The target was an HTH arsR-type domain-containing protein.

Target sequence: MSNLPHRHTRKTEELMDIMPDPKIFEMSTDLFSILSDVSRVRILWLLCHTEDCVANIADAVDMSSPAVSHHLKLLKSANILKYTKKGKEVYYTLADNEKANEVHKIIDTVFHMDCFTDLIP

Starting minibinder sequence: GRKAAEAAFFRRLVDAIFDVQAERIRRALEEKYEDPARTERLYRETTAILREFHERAFEEFLEKLAAS

Structure prediction before any mutation:
Amino acid sequence: MSNLPHRHTRKTEELMDIMPDPKIFEMSTDLFSILSDVSRVRILWLLCHTEDCVANIADAVDMSSPAVSHHLKLLKSANILKYTKKGKEVYYTLADNEKANEVHKIIDTVFHMDCFTDLIP
Amino acid sequence: GRKAAEAAFFRRLVDAIFDVQAERIRRALEEKYEDPARTERLYRETTAILREFHERAFEEFLEKLAAS
């Protein structure tokens, strides 16, 4: 069995010297996982503009309350949402952290809030 | 139709995520290096790697959409 040496090209070695911090790729992977679901993005878009409870969110996006609750729990565990209790109701909104702020910027960029207001249900 | 609209929407989302991460890369390079020409070359080459990663995510979305 022959074993030909495999060496890095000069360009490959240069790229490895400047490869971004692995956390950049991990952050991208995490954002793709979180934002790859259309229903979850619609829920996030709503919560960029208001805080709301599960029942109202479900009505606004035309989904069942259990389905919405599932997405809200995922977003909370990902540190994108927080909630507060107001009486017997639990209200969700964007968390106060860098990750949530970046998600807000992403959603704003995609929807262009001033340009898309009339086109979004 | 509906699948085409979903693909176009996700295309925009993938691109928006890329832009946020590319800006983070640019800031890190500008903090590390003083030479603008070196920074620009390294930015271009580094973000090409990130773009390939993001394009794979879009391709995976298209595969899932086609199966639905």
């Amino acid at each position: 069995m022959s074993n030909l040496p495999h060496r890095h090209t000069r360009k490959t070695e240069e790229l490895m010297d400047i490869m971004p911090d692995p956390k950049i790729f991990e952050m991208s992977t995490d954002l793709f996982s979180i934002l790859s679901d259309v229903s979850r993005v619609r829920i996030l878009w709503l919560l960029c503009h208001t805080e709301d409870c599960v029942a109202n969110i479900a009505d606004a996006v035309d989904m069942s309350s259990p389905a919405v609750s599932h997405h809200l729990k995922l977003l909370k565990s990902a540190n994108i949402l927080k909630y507060t209790k107001k009486g017997k109701e639990v209200y969700y909104t964007l968390a106060d952290n860098e990750k949530a702020n970046e998600v807000h910027k992403i959603i704003d960029t995609v929807f262009h809030m001033d340009c898309f207001t009339d086109l979004i249900p | 139709g509906r699948k085409a609209a979903e693909a176009a929407f996700f295309r925009r989302l993938v691109d928006a995520i890329f832009d946020v991460q590319a800006e983070r890369i640019r800031r890190a390079l500008e903090e590390k290096y003083e030479d603008p020409a070196r920074t620009e070359r390294l930015y271009r080459e580094t973000t090409a790697i990130l773009r390939e990663f993001h394009e794979r995510a879009f391709e995976e979305f298209l595969e899932k959409l086609a199966a639905s």

All structures and outcomes described here were computed rather than measured, and real binding may differ.

## Mutant 1: positions 20 and 61

The starting design, as the initial running best, received p.Val20Leu/p.Phe61Tyr. Val20, in the binder's first helix, lay against target Glu102 and Ile106, while Phe61, in the second helix, had no consistent partner. With these mutations, the predicted association with the target improved, and both were carried forward.

Leu20 touched the same residues, and Tyr61 made no lasting contact. Binder Ala5 gained target Leu119, and target Ser28 now packed against binder Ile17 instead of Phe53. The longer leucine may have covered target Ile106 better, but neither mutation could be credited alone.

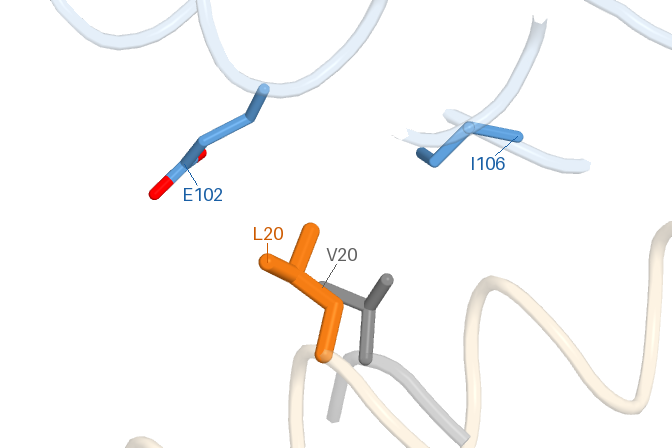
The p.Val20Leu site, with the old side chain in gray, the new one in orange, and target Glu102 and Ile106 in blue. Each close-up shows one of several predicted models, with close polar atoms joined by dashes; the discussion ignores those that don't recur across predictions.

## Mutant 2: positions 17 and 24

Both mutations in p.Ile17Phe/p.Arg24Ile fell in the first helix. Ile17 sat among target Ser28, Leu31, Phe32 and Ile106, while Arg24 leaned on target Ile24 and Met27 and formed a salt bridge with Glu102. Predicted affinity, with the running best as reference, decreased sharply, and the pair was dropped.

The binder could no longer be placed reliably on the target. A rigid ring may have overfilled the space around position 17, the lost charge at 24 may have mattered, or both.

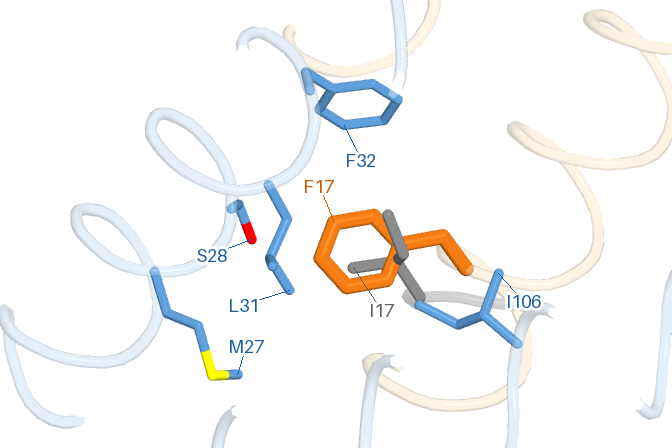
The p.Ile17Phe site with target Met27, Ser28, Leu31, Phe32 and Ile106.

## Mutant 3: position 17

The single mutation p.Ile17Asn put a polar side chain of similar size where isoleucine had met target Ser28, Leu31, Phe32 and Ile106. The binder carrying it fell far short of the running best in predicted binding and was set aside.

No trustworthy bound arrangement emerged. Burying an amide is costly unless new hydrogen bonds replace those it made with water, and this largely hydrophobic patch probably offered too few partners.

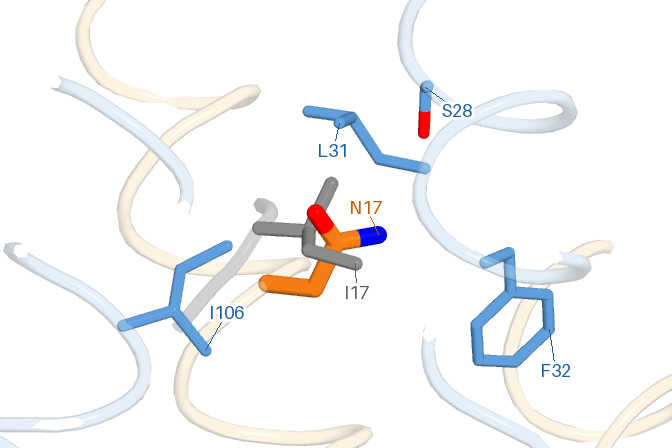
The p.Ile17Asn site with target Ser28, Leu31, Phe32 and Ile106.

## Mutant 4: positions 20 and 46

Next came p.Leu20Ile/p.Thr46Ala. Leu20 touched target Glu102 and Ile106; Thr46, in the second helix, touched target Ile18 and Pro20 and hydrogen-bonded to the Ile18 backbone. Engineered into the running best, the pair roughly preserved predicted binding and was not adopted.

Ile20 kept the leucine's partners. Ala46 retained only the packing against target Ile18, while binder Ile25 picked up target Pro20. Unless the mutations offset each other, the threonine's hydrogen bond seemed to be worth little.

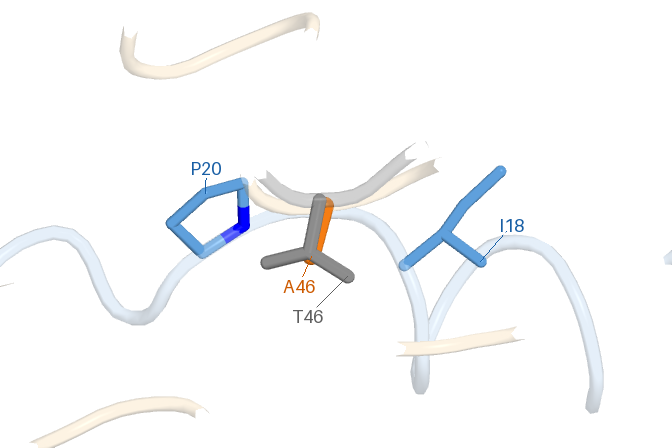
The p.Thr46Ala site with target Ile18 and Pro20.

## Mutant 5: positions 10 and 53

With p.Phe10Tyr/p.Phe53Leu, an aromatic residue changed in each binder helix. Phe10 had rested on target Ser36, and Phe53 on target Phe25. The model said the pair greatly weakened the interface, so the running best stood.

The complex was too uncertain for contacts to be read. Tyrosine's hydroxyl may have lacked room or a partner, and leucine may have been a poor substitute for ring-to-ring packing, but the two effects could not be separated.

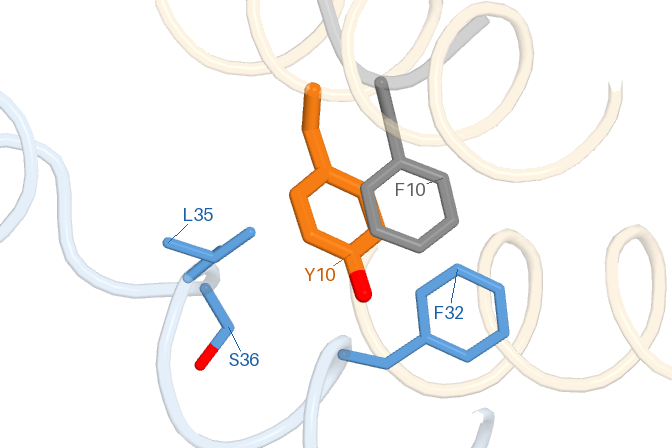
The p.Phe10Tyr site with target Phe32, Leu35 and Ser36.

## Mutant 6: position 46

The mutation p.Thr46Gln lengthened the second-helix residue that touched target Ile18 and Pro20 and bonded to the Ile18 backbone. With it, the modelled association improved greatly, and this mutant became the running best.

Gln46 hydrogen-bonded to the backbone of target Asp17 and lay along Ile18, Met19 and Pro20. Binder Ile25 also gained target Pro20 and Ile24. Since alanine had been tolerated here, threonine had probably underused the site, whereas glutamine had the reach to cover the target's helix end and adjoining loop while anchoring its amide.

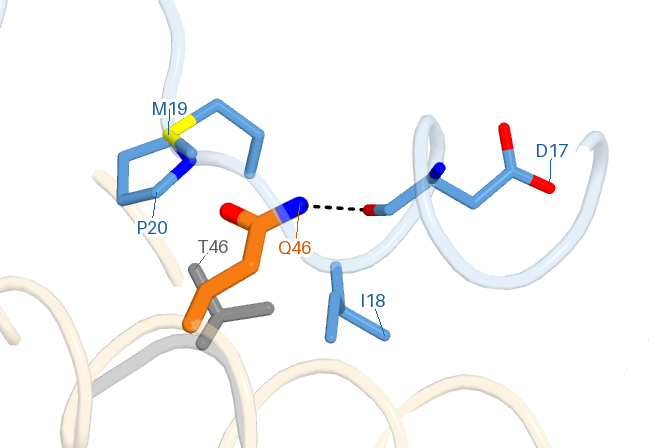
The p.Thr46Gln site with target Asp17, Ile18, Met19 and Pro20.

## Mutant 7: position 10

In p.Phe10Thr, a small polar residue replaced the first-helix ring that rested on target Ser36. Computed affinity fell steeply relative to the running best, and phenylalanine was retained.

Thr10 found no stable contact with the target. It was probably too short to span the gap, and its branching near the backbone also suits a helix less well. A residue with few apparent partners could evidently still matter a great deal.

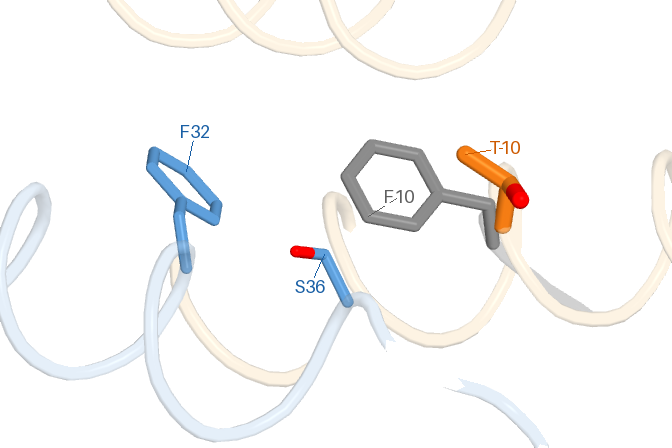
The p.Phe10Thr site with target Phe32 and Ser36.

## Mutant 8: position 2

Near the binder's N-terminus, p.Arg2Gln neutralized a residue that only grazed target Leu119. The resulting binder roughly matched the running best in predicted binding and was not kept.

Gln2 had no persistent partner, and binder Ala5 lost a contact with target Asp118. Such contacts at the exposed tip of a helix probably contributed little.

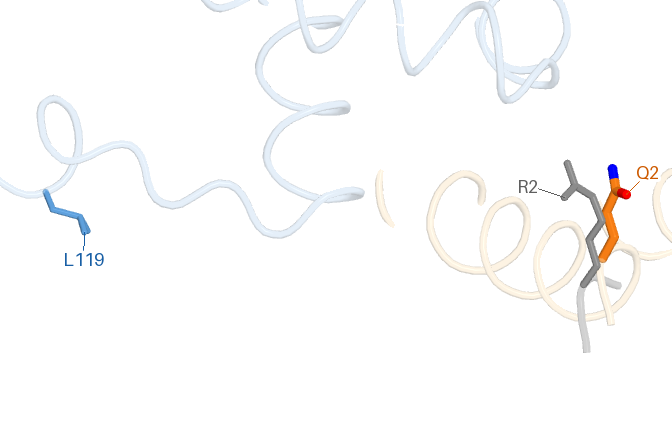
The p.Arg2Gln site with target Leu119.

## Mutant 9: position 42

The mutation p.Leu42Phe enlarged a second-helix residue lying against target Asp17. Built into the running best, it left predicted binding about the same and was not carried forward.

Phe42 reached target Glu14, Asp17 and Ile18, and Asp17 gained a salt bridge with binder Lys32 and a hydrogen bond with binder Tyr33. These additions brought no clear benefit, perhaps because exposed charged groups were already well served by water.

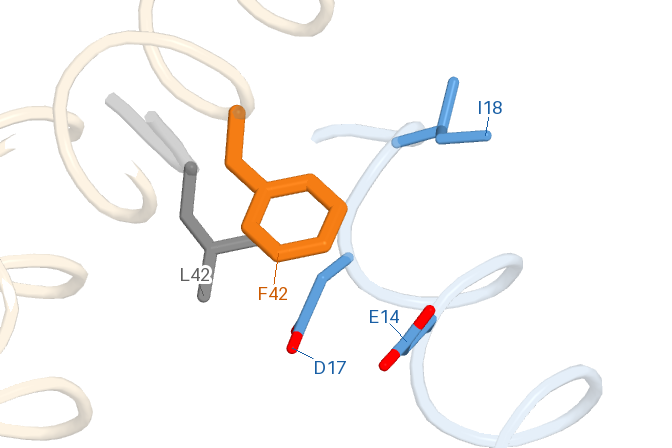
The p.Leu42Phe site with target Glu14, Asp17 and Ile18.

## Mutant 10: position 13

In the first helix, p.Leu13Gln replaced a leucine nestled against target Leu35 and Val110. According to the model, it weakened the interface, and leucine stayed.

Gln13 kept both neighbors and even added a hydrogen bond to the backbone of target Leu35. That bond probably failed to repay the cost of drawing an amide out of water into hydrophobic surroundings.

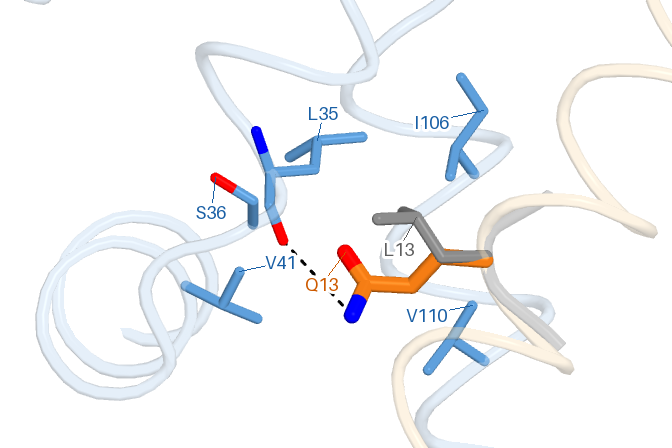
The p.Leu13Gln site with target Leu35, Ser36, Val41, Ile106 and Val110.

## Mutant 11: position 45

The mutation p.Glu45Leu removed the charge from a second-helix residue that touched target Ile18. With this change, the predicted association seemed to hold, and the running best was unchanged.

Leu45 likewise touched target Ile18. The glutamate's methylene groups may already have supplied what packing this position could offer.

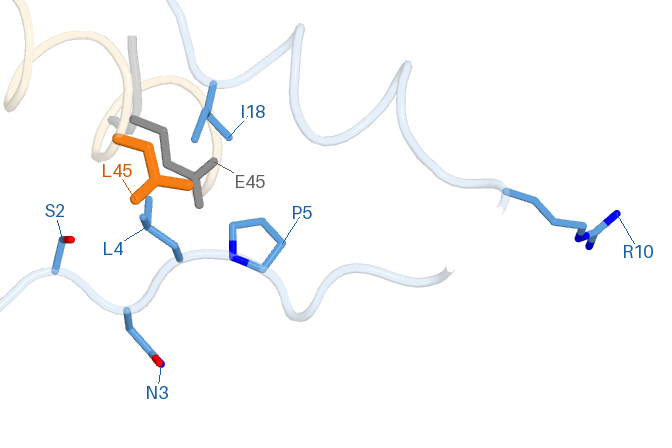
The p.Glu45Leu site with target Ile18, Arg10 and Ser2 through Pro5.

## Mutant 12: positions 2 and 50

The pair p.Arg2Ile/p.Leu50Trp altered Arg2, which brushed target Leu119, and second-helix Leu50, which sat against target Ile24 and Phe25. Expected affinity dropped far below that of the running best, and both mutations were discarded.

The prediction gave no dependable placement of the binder. Because position 2 had accepted glutamine, crowding by the bulky tryptophan was the likelier cause, although it was not tested alone.

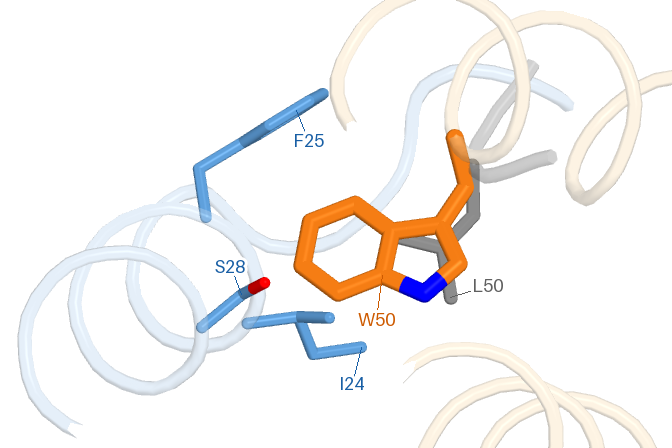
The p.Leu50Trp site with target Ile24, Phe25 and Ser28.

## Mutant 13: positions 33 and 57

Two side chains grew in p.Tyr33Trp/p.Ala57Ile. Tyr33, in the loop joining the binder's helices, had no regular target contact, and second-helix Ala57 faced target Phe32. This binder performed about as well as the running best in modelled binding and was not adopted.

Trp33 skimmed target Asp17, Ile57 stayed on target Phe32, and binder Phe53 gained target Thr29. Position 57 apparently had room for more bulk without needing it.

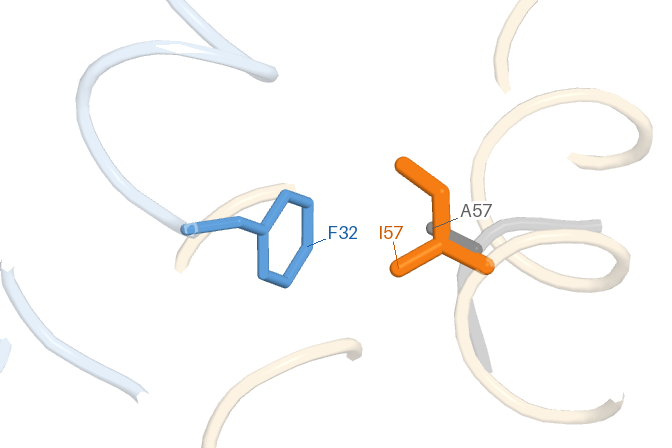
The p.Ala57Ile site with target Phe32.

## Mutant 14: position 9

The mutation p.Phe9Leu trimmed a first-helix residue that contacted target Val41, Val110, Phe111 and Cys115. Introduced into the running best, it tightened predicted binding and was carried forward.

Leu9 touched target Phe111 and Ile120, binder Phe10 gained target Leu35, and binder Ala5 lost target Asp118. The smaller, still hydrophobic side chain may have let the helix settle more comfortably, improving its neighbor's fit while giving up some contacts of its own.

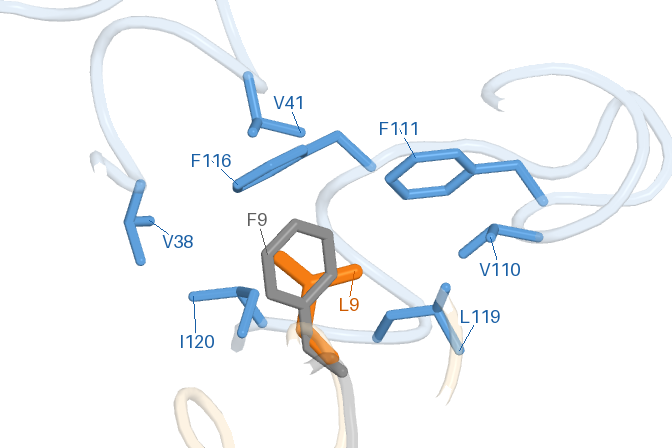
The p.Phe9Leu site with target Val38, Val41, Val110, Phe111, Phe116, Leu119 and Ile120.

## Mutant 15: position 21

In p.Gln21Met, the first helix lost a glutamine that lay against target Ile24 and hydrogen-bonded to its backbone and to target Ser28. The model said the interface remained about as strong, and glutamine was kept.

Met21 made neither hydrogen bond but rested on target Ile24 and Met27. Hydrophobic packing, along with no longer having to bury an amide, may have balanced the loss.

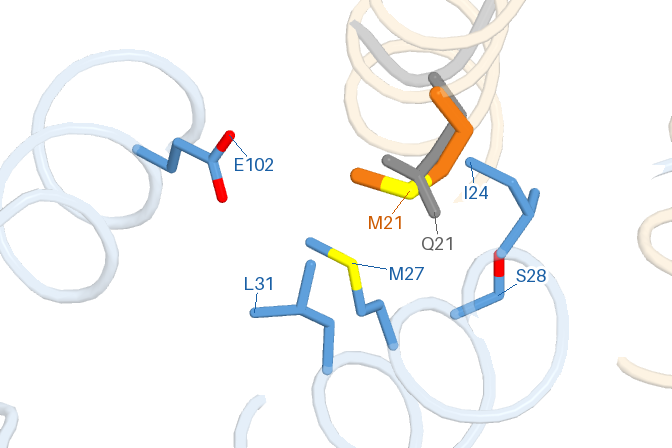
The p.Gln21Met site with target Ile24, Met27, Ser28, Leu31 and Glu102.

## Mutant 16: position 6

The mutation p.Glu6Arg reversed the charge of a first-helix residue beside target Val38. With arginine there, the computed association appeared to hold steady, and the running best stood.

Arg6 still touched target Val38, and binder Ala5 gained target Pro121. Either side chain could offer its hydrocarbon stem to a valine, which may explain why the sign of the charge mattered little.

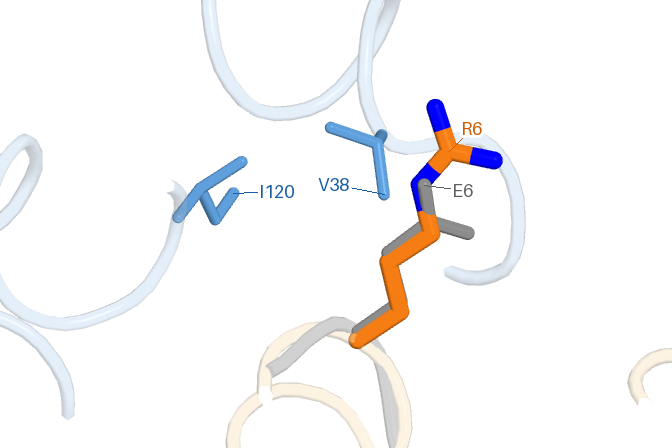
The p.Glu6Arg site with target Val38 and Ile120.

## Mutant 17: position 25

The isomeric swap p.Ile25Leu affected a first-helix residue in contact with target Pro20 and Ile24. Predicted affinity was maintained near that of the running best, and the mutation was not taken further.

Leu25 kept target Ile24 but lost Pro20, while binder Leu42 gained target Ile18. The patch seemed able to absorb a modest change in hydrophobic shape.

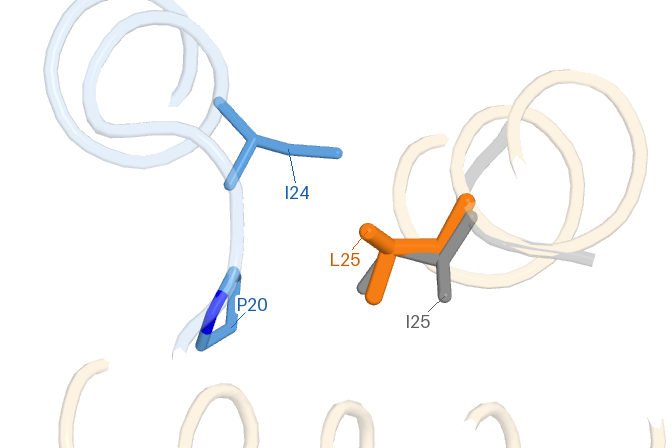
The p.Ile25Leu site with target Pro20 and Ile24.

## Mutant 18: positions 45 and 61

Both mutations in p.Glu45Trp/p.Tyr61Ser lay in the second helix. Glu45 touched target Ile18, and Tyr61 by this stage rested on target Ser36. The binder carrying them underperformed the running best in predicted binding and was rejected.

Trp45 stayed on target Ile18, but Ser61 made no lasting contact. Binder Phe10 lost target Phe32 and Leu35 while gaining Val38, and binder Leu9 lost target Ile120. New polar links from binder Lys32 and Tyr33 to target Asp17 did not compensate. The ring at 61 may have supported the packing around binder Phe10, though the tryptophan could also have been responsible.

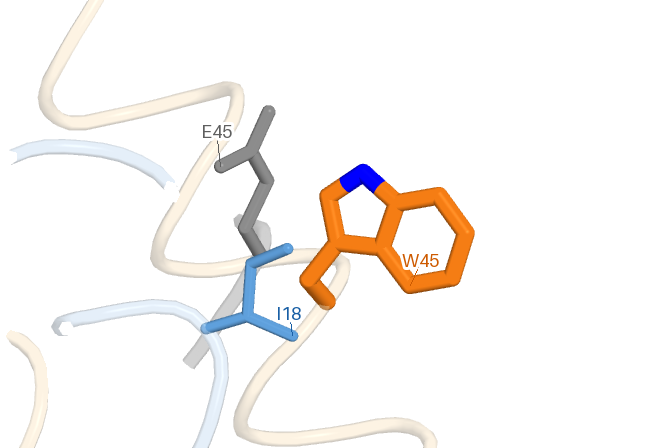
The p.Glu45Trp site with target Ile18.

## Mutant 19: position 13

The mutation p.Leu13Val shortened the first-helix residue that met target Leu35 and Val110. Placed in the running best, it roughly preserved expected binding and was not adopted.

Val13 kept both partners. Binder Leu9 traded target Ile120 for Val38, and binder Arg38 formed a salt bridge with target Asp17. Set beside the glutamine result, this suggested that hydrophobic character mattered more than exact size at position 13.

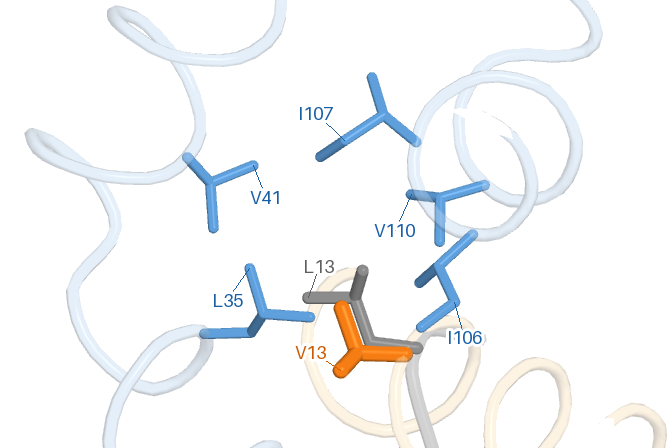
The p.Leu13Val site with target Leu35, Val41, Ile106, Ile107 and Val110.

## The overall best and what the predictions favored

Mutant 14 was the overall best. It carried p.Phe9Leu/p.Val20Leu/p.Thr46Gln/p.Phe61Tyr, ranked far above the starting design in predicted binding, and had a confidently modelled interface.

Final sequence: GRKAAEAALFRRLVDAIFDLQAERIRRALEEKYEDPARTERLYREQTAILREFHERAFEEYLEKLAAS

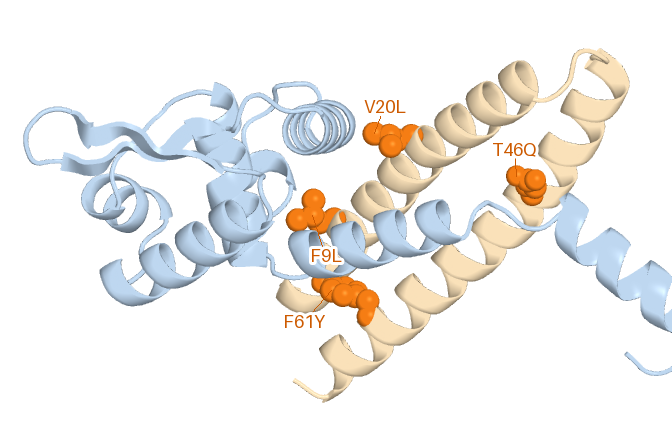
The whole final complex, with the target in pale blue, the binder in pale orange, and the side chains that differ from the start as orange spheres.

The predictions favored a hydrophobic stripe on the binder's first helix, laid across target Leu31, Phe32, Leu35, Ile106, Val110 and Phe111. Binder Phe10 and Ile17 were its clearest anchors, since a polar replacement at either was very costly. Position 13 accepted leucine or valine, position 9 did better with leucine than phenylalanine, and leucine or isoleucine appeared to serve at 20.

On the second helix, the predictions most clearly favored Gln46, long enough to bond to the backbone of target Asp17 while covering Ile18 through Pro20. Binder Leu50 and Phe53 against target Phe25, binder Tyr61 against target Ser36, and binder Arg24 paired with target Glu102 all seemed worth keeping, although each was changed only in double mutants. Binder positions 2, 6, 21, 25, 33, 42, 45 and 57 each tolerated a substitution without clear gain.

The changes to avoid, by these predictions, were polar side chains at binder positions 10, 13 and 17 and, less certainly, bulky rings at 17 and 50. Extra polar links around target Asp17 offered little by themselves, so the favored binder was one whose side chains fitted the hydrophobic surface closely without crowding it.